The binder covers a surface of UPF0235 protein JO225_15270 made mostly of beta strands, with helices and a loop at its edges. Hydrophobic side chains lie there among charged and polar ones. The binder is a nanobody, numbered sequentially along its chain rather than by an antibody scheme.

Target sequence: MTSRLEVLAKPGARAPGIIRRGDAVVVAVRERAVEGRANDALVRAVADWLGLAPSRVTLIRGESARRKLLMVDGIDEAELRARVAALREG

Starting nanobody: QVQLVESGGGVVQPGRSLRLSCAASGSVSSIVLQGWYRQAPGKQRELVASIVSSSGKTNYADSVKGRFTISRDNSKNTMYLQMNSLKPEDTAVYYCYAILEIDSDTWPPDLEQYWGQGTQVTVSS

Structure prediction before any mutation:
Amino acid sequence: MTSRLEVLAKPGARAPGIIRRGDAVVVAVRERAVEGRANDALVRAVADWLGLAPSRVTLIRGESARRKLLMVDGIDEAELRARVAALREG
Amino acid sequence: QVQLVESGGGVVQPGRSLRLSCAASGSVSSIVLQGWYRQAPGKQRELVASIVSSSGKTNYADSVKGRFTISRDNSKNTMYLQMNSLKPEDTAVYYCYAILEIDSDTWPPDLEQYWGQGTQVTVSS
């Protein structure tokens, strides 16, 4: 079962982490947006957050944009919404 | 919509190779993600490998990394899974799948998932 997740990327951050800003999920990574490094780190961070292997999280849209669309395998949409709602507001 | 047809499955001895094919027809230009799942008897389907249409980025399950390779031939609208060094634990029905972007006028776009009928791979001595 595969669910979609929209995130906002913050590459090159001093304080990495995943927070909620309203309904938006913000993923901050230390890696800069060079040669896909930030995207790889973002995928790993989301997978770690959700308790999934990295191969279960796939970036399908927004490779060069802050707004990114991910496919998540192994969590249904209701559970994903609950996980997002549990994130710290920032 | 798309139609997906798998082929190439069979019975092989451990250590041998197989190449699976997935031919796609229909709205193939709408595919944004495609790949392979497998399901062993009594187990849930698990992701094996995937490839992103826009970037060509590939993903593999840890259990197949270094042994399996996903690829595409766009001239034939066919995706392949090269399976080397096969083990008995690779025995499963293998399904190709595709995610299509339906009506990209909105963000986030509507997505639909399509499946093939499956092809059996059996690795046994």

All structures here, and all judgments of whether binding rises, falls or holds, are computed rather than measured. Each candidate is made from the running best and compared with it, beginning with the starting nanobody. Mutations are always in the binder.

## Position 113

Is methionine in place of Gln113 helpful or harmful to the complex? Neither; it is predicted to be roughly neutral. Both side chains only graze the target's Thr2 from CDR3, which may be why polarity matters little here. The starting design remains the running best.

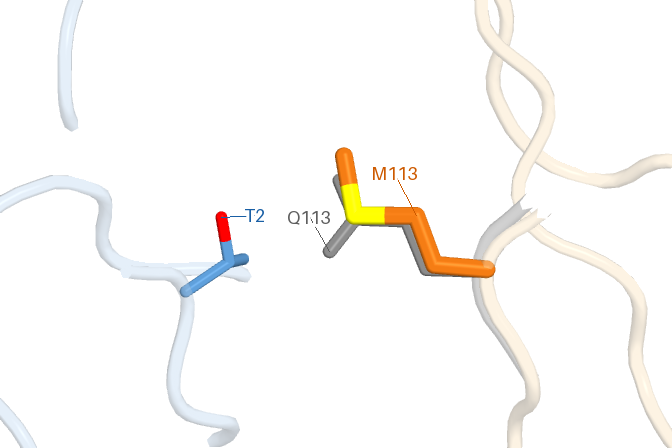
Methionine in place of Gln113 near the target's Thr2, with the old side chain gray, the new one orange and target residues blue. The close-ups each come from a single predicted structure, whose polar contacts are dashed; the description keeps to bonds found in a majority of the models.

## Position 101

Does glutamine in place of Glu101 strengthen or weaken binding? It is predicted to strengthen it. This CDR3 residue trades a salt bridge with the target's Arg61 for a hydrogen bond to the same arginine. The binder's Tyr37 also gains a hydrogen bond to the target's Thr2, and its Trp107 now rests against the target's Lys68. A neutral amide may suit the site because it keeps a polar contact while costing less to take out of water. Gln101 is carried forward.

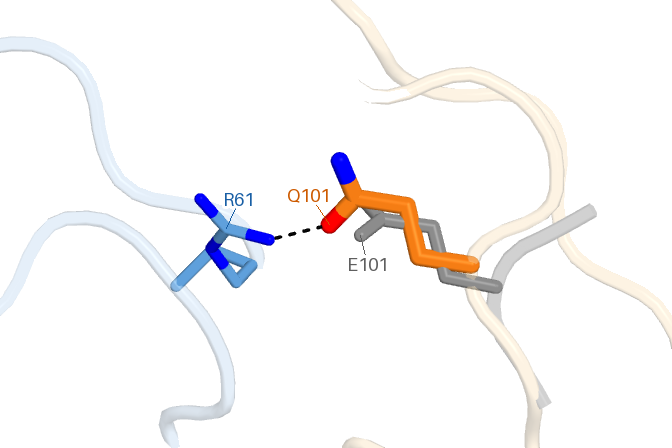
Glutamine in place of Glu101, with the target's Arg61.

## Position 108

Is valine in place of Pro108 likely to strengthen binding? No, it is predicted to weaken it greatly. Pro108 makes only glancing contact with the target's Glu6, yet the valine variant has no reliable modelled placement on the target. Proline restricts the backbone, so it probably shapes the CDR3 loop that presents its neighbors, Trp107 and Pro109. The proline stays.

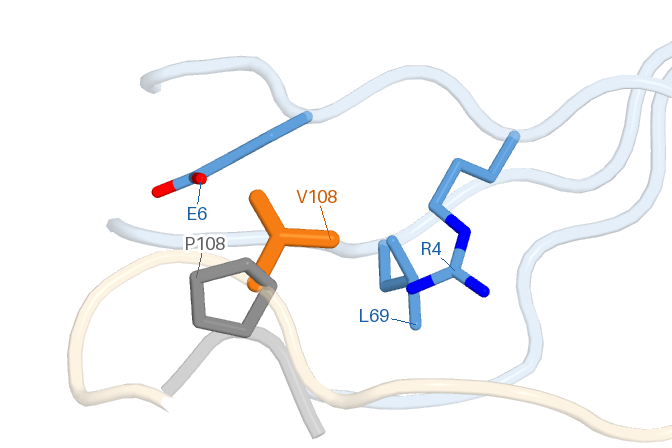
Valine in place of Pro108, overlaid on the earlier pose, with the target's Arg4, Glu6 and Leu69.

## Position 55

Does tyrosine in place of the binder's Ser55 leave binding unchanged? Yes, predicted binding is about the same. The CDR2 serine lies against the target's Glu63. Tyrosine keeps that contact, reaches the target's Leu59 and hydrogen bonds to its backbone. However, the binder's Ser54 loses its hydrogen bond to Glu63, and its Leu111 leaves the target's Arg4. Gains and losses may cancel, and the serine is retained.

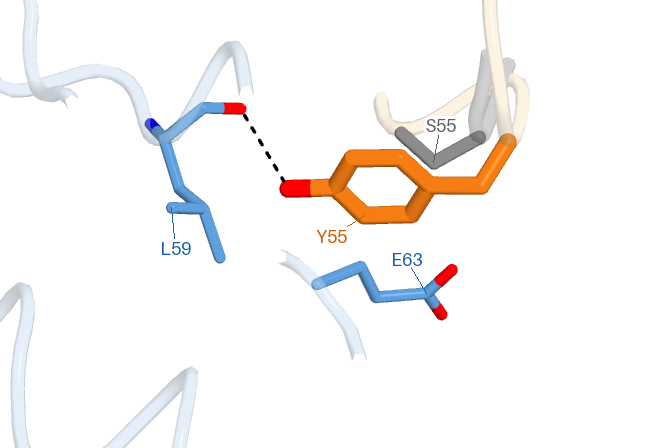
Tyrosine in place of the binder's Ser55, with the target's Leu59 and Glu63.

## Position 110

Does glutamate in place of Asp110 help or harm the complex? Neither, by prediction. The CDR3 aspartate has no lasting contact with the target. Glutamate carries the same charge a little farther out, but only brushes the target's Arg4 and forms no salt bridge. The running best is unchanged.

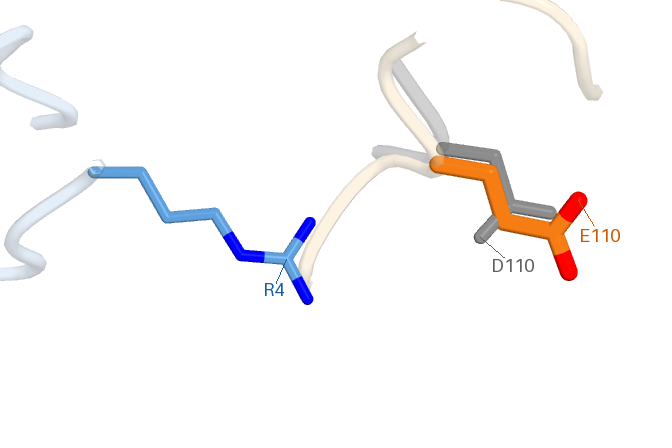
Glutamate in place of Asp110, with the target's Arg4.

## Position 33

Is valine in place of Leu33 predicted to strengthen or weaken binding? To weaken it, by a large margin. Both residues sit against the target's hydrophobic Ile60 and Met71, but the shorter valine probably fills the space under CDR1 less well.

Contacts shift elsewhere too. The binder's Tyr37 and Asn59 lose hydrogen bonds to the target's Thr2 and Thr58, respectively. Its Leu47 and Ile99 gain packing, and its Asp110 forms a salt bridge with the target's Arg4, apparently without making up the loss. Leucine stays.

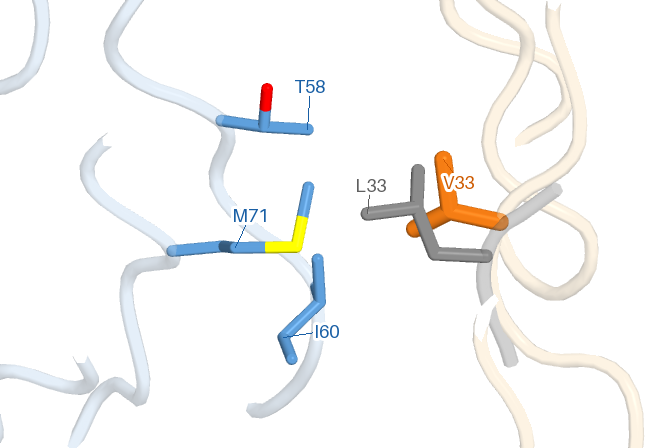
Valine in place of Leu33, with the target's Thr58, Ile60 and Met71.

## Positions 33, 50, 54 and 57

Are phenylalanine in place of Leu33, glycine in place of Ser50, leucine in place of Ser54 and arginine in place of Lys57 together likely to strengthen binding? No, they are predicted to weaken it.

Phe33 adds the target's Thr58 to its hydrophobic contacts, and Arg57 pairs with the target's Glu63 as well as Asp40. But Gly50 gives up a faint contact with Thr58, Leu54 cannot make serine's hydrogen bond to Glu63, and the binder's Tyr37 loses its hydrogen bond to the target's Asp73. No single mutation can be blamed, and none is kept.

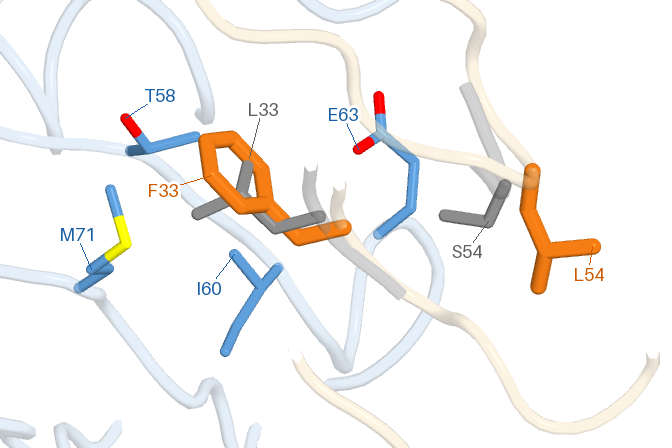
Phenylalanine in place of Leu33 and leucine in place of Ser54, with the target's Thr58, Ile60, Glu63 and Met71.

## Position 103

Does asparagine in place of Asp103 leave binding unchanged? No, predicted binding goes up. This CDR3 position has no persistent target contact before or after, and the binder's Trp107 actually loses its packing against the target's Arg61. The contacts do not explain the gain, though removing a charge may affect the loop indirectly. Asn103 joins the running best.

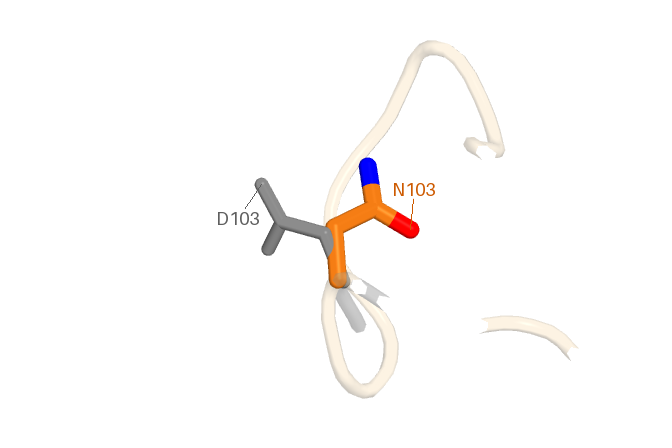
Asparagine in place of Asp103, with no target residue close enough to be drawn.

## Positions 54, 55, 58 and 110

Is it helpful or harmful to combine asparagine in place of Ser54, threonine in place of Ser55, lysine in place of Thr58 and glutamate in place of Asp110 in the binder? The combination is predicted to help.

In CDR2, Asn54 preserves the hydrogen bond to the target's Glu63, and Thr55 still lies against that glutamate. Positions 58 and 110 remain without steady contacts. The binder's framework Leu47 now meets the target's Asp73, while its Trp107 loses a hydrogen bond to the target's Glu6. Glu110 was neutral alone earlier, and the source of the gain is unresolved. All four mutations are carried forward.

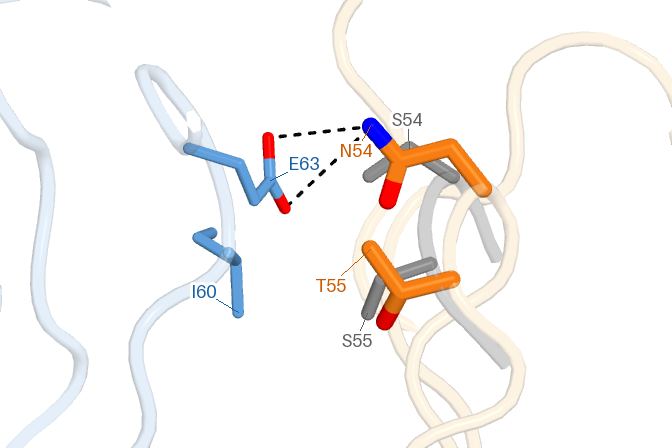
Asparagine in place of Ser54 and threonine in place of Ser55 in the binder, with the target's Ile60 and Glu63.

## Positions 33 and 111

Do phenylalanine in place of Leu33 and isoleucine in place of Leu111 strengthen or weaken binding? They are predicted to weaken it. Phe33 again adds the target's Thr58 to Ile60 and Met71. In CDR3, Ile111 keeps leucine's contacts with the target's Arg4 and Leu69 but lets go of Met71.

The binder's Tyr37 loses its hold on the target's Asp73, and its Asn54 no longer bonds to the target's Glu63. Both Phe33 candidates lose the Tyr37 hydrogen bond to Asp73, so the ring may disturb the fit, but it is never tested alone. Both leucines stay.

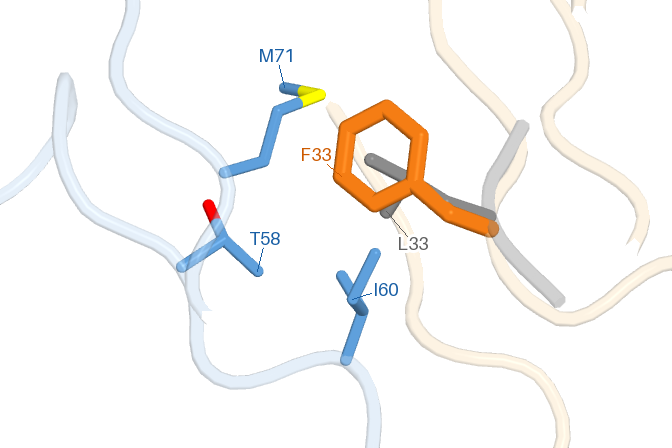
Phenylalanine in place of Leu33, with the target's Thr58, Ile60 and Met71.

## Positions 32, 54, 57 and 107

Is binding likely to improve with tyrosine in place of both Val32 and Asn54, alanine in place of Lys57 and glutamate in place of Trp107? No, it is predicted to fall sharply, and the model cannot place this binder with confidence.

In the running best, Val32 skims the target's Ile60 and Arg61, Asn54 bonds to its Glu63, and Lys57 pairs with its Asp40. Trp107 spreads across the target's Glu6, Arg67, Lys68 and Leu69. Alanine cannot form a salt bridge, and glutamate lacks tryptophan's broad ring, but the effects cannot be separated here. The set is dropped.

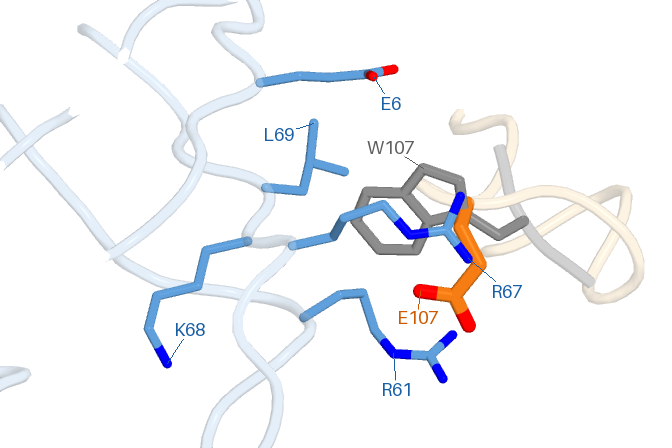
Glutamate in place of Trp107, overlaid on the earlier pose, with the target's Glu6, Arg61, Arg67, Lys68 and Leu69.

## Position 55 again

Does aspartate in place of Thr55 leave binding unchanged? No, predicted binding goes down. Where threonine rests against the target's Glu63, aspartate brings one negative charge close to another. Repulsion is the likely cause, since uncharged serine, tyrosine and threonine are all accommodated here. Threonine stays.

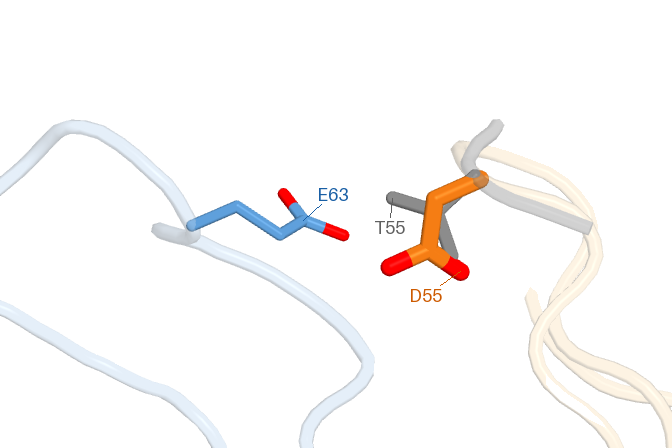
Aspartate in place of Thr55, with the target's Glu63.

## Position 59

Is aspartate in place of Asn59 helpful or harmful to the complex? Harmful, by prediction. The CDR2 asparagine hydrogen bonds to the target's Thr58, whereas aspartate lies against the target's Ser55 with no salt bridge to offset its charge. The binder's Asn54 also loses its bond to the target's Glu63, and its Ile99 leaves the target's Met71. An unpaired charge may be costly here, and the mutation is not kept.

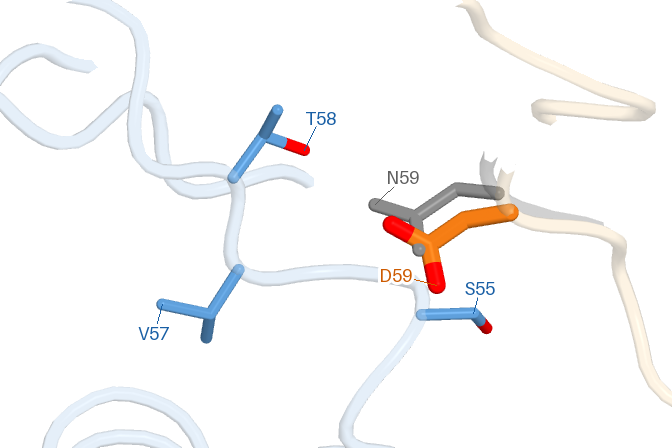
Aspartate in place of Asn59, with the target's Ser55, Val57 and Thr58.

## Positions 59 and 113

Are serine in place of Asn59 and methionine in place of Gln113 predicted to strengthen or weaken binding? To strengthen it. Ser59 gives up the hydrogen bond to the target's Thr58 and only brushes the target's Ser55, while Met113 grazes the target's Thr2 as glutamine does. The binder's Leu33 gains contact with Thr58, although its Asn54 and the backbone of its Tyr60 lose hydrogen bonds.

Met113 was neutral alone in an earlier design, which points to serine without proving it responsible. Both Ser59 and Asp59 lose the Thr58 bond, so size or charge more plausibly separates them. Ser59 and Met113 are carried forward.

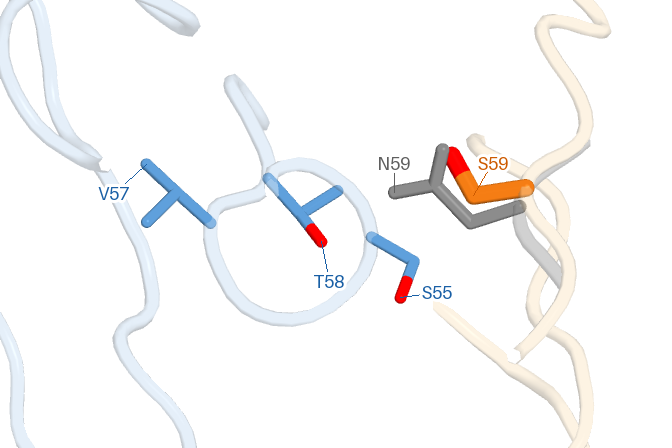
Serine in place of Asn59, with the target's Ser55, Val57 and Thr58.

## Positions 50, 52, 109 and 111

Are glutamine in place of Ser50, glycine in place of Val52, arginine in place of Pro109 and glycine in place of Leu111 likely to strengthen binding? No, they are predicted to weaken it greatly.

The modelled binder adopts a different pose. Positions 50 and 52 trade light contacts around the target's Thr58 for light contacts around its Arg83. Arg109 merely skims the target's Ala85, and Gly111 has no stable contact. Gone are Pro109's backbone hydrogen bond to the target's Arg4 and the packing of both old CDR3 residues on its Leu69. Losing these anchors may explain the move. None of the mutations is kept.

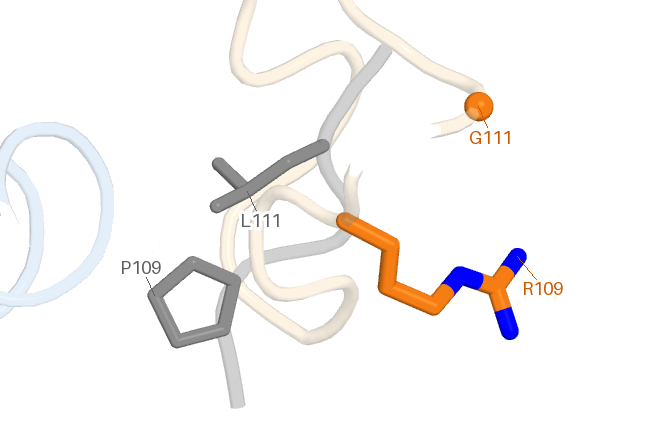
Arginine in place of Pro109 and glycine in place of Leu111, with the old binder overlaid on the new pose and no target residue close enough to be drawn.

## Position 32

Does tyrosine in place of Val32, on its own, leave binding unchanged? No, predicted binding drops steeply, and no dependable pose emerges. Valine only lightly touches the target's Ile60 and Arg61, but a large ring may crowd them or reshape CDR1. This mutation alone could account for the earlier loss in the candidate containing Glu107, leaving tryptophan's own importance uncertain. Valine stays.

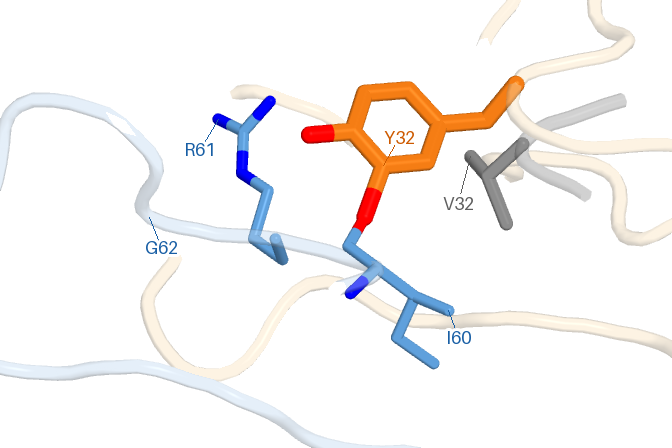
Tyrosine in place of Val32, with the target's Ile60, Arg61 and Gly62.

## Positions 33, 50, 108 and 109

Do alanine in place of both Leu33 and Pro109, aspartate in place of Ser50 and serine in place of Pro108 help or harm the complex? They are predicted to harm it severely, leaving the binder without a trustworthy placement.

Alanine is too short to match Leu33's coverage of the target's Thr58, Ile60 and Met71, and Asp50 adds a charge where serine grazes Thr58. CDR3 also loses both prolines beside the target's Arg4. The result fits the earlier single mutations at 33 and 108, though blame cannot be divided. The running best stands.

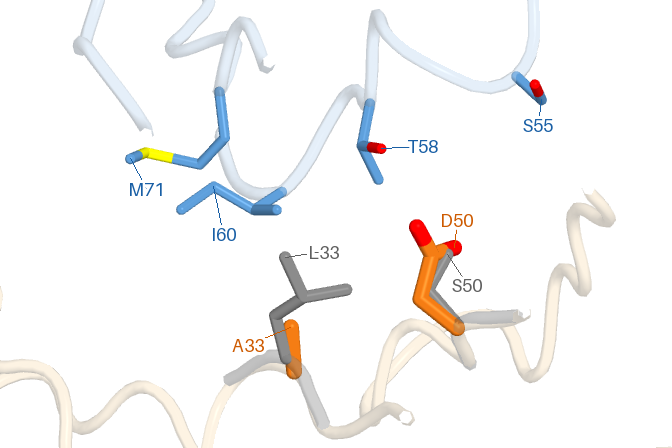
Alanine in place of Leu33 and aspartate in place of Ser50, overlaid on the earlier pose, with the target's Ser55, Thr58, Ile60 and Met71.

## What this target wants from a binder

The best design overall carries Asn54, Thr55, Lys58, Ser59, Gln101, Asn103, Glu110 and Met113. It is predicted to bind far better than the starting nanobody, with a confidently modelled interface.

Final nanobody: QVQLVESGGGVVQPGRSLRLSCAASGSVSSIVLQGWYRQAPGKQRELVASIVSNTGKKSYADSVKGRFTISRDNSKNTMYLQMNSLKPEDTAVYYCYAILQINSDTWPPELEMYWGQGTQVTVSS

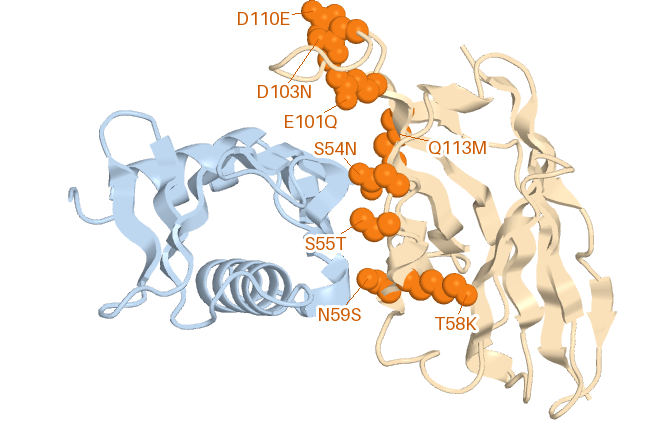
The final complex, with the target pale blue, the binder pale orange and side chains that differ from the start shown as orange spheres.

The predictions favor closely fitting hydrophobic side chains over the target's Ile60, Leu69 and Met71, supplied by the binder's Leu33, Ile99, Pro109 and Leu111. They favor a compact Val32 and a proline at 108, probably for loop shape. Trp107 lays its ring against the target's Glu6, Arg67 and Lys68, and the backbone of Pro109 bonds to the target's Arg4.

Around this center, the framework's Tyr37 hydrogen bonds to the target's Thr2 and Asp73, Leu47 rests on Asp73, and the positive Lys57 pairs with the target's Asp40. These contacts look worth preserving, though none is tested alone. Neutral amides are favored at binder positions 101 and 103, even opposite the target's Arg61 in the case of 101. Uncharged residues are favored at 55 and 59, tentatively a small one at 59.

The predictions argue against aspartate at 55 or 59, shortening Leu33, a bulky ring at 32, replacing the CDR3 prolines and, less certainly, phenylalanine at 33.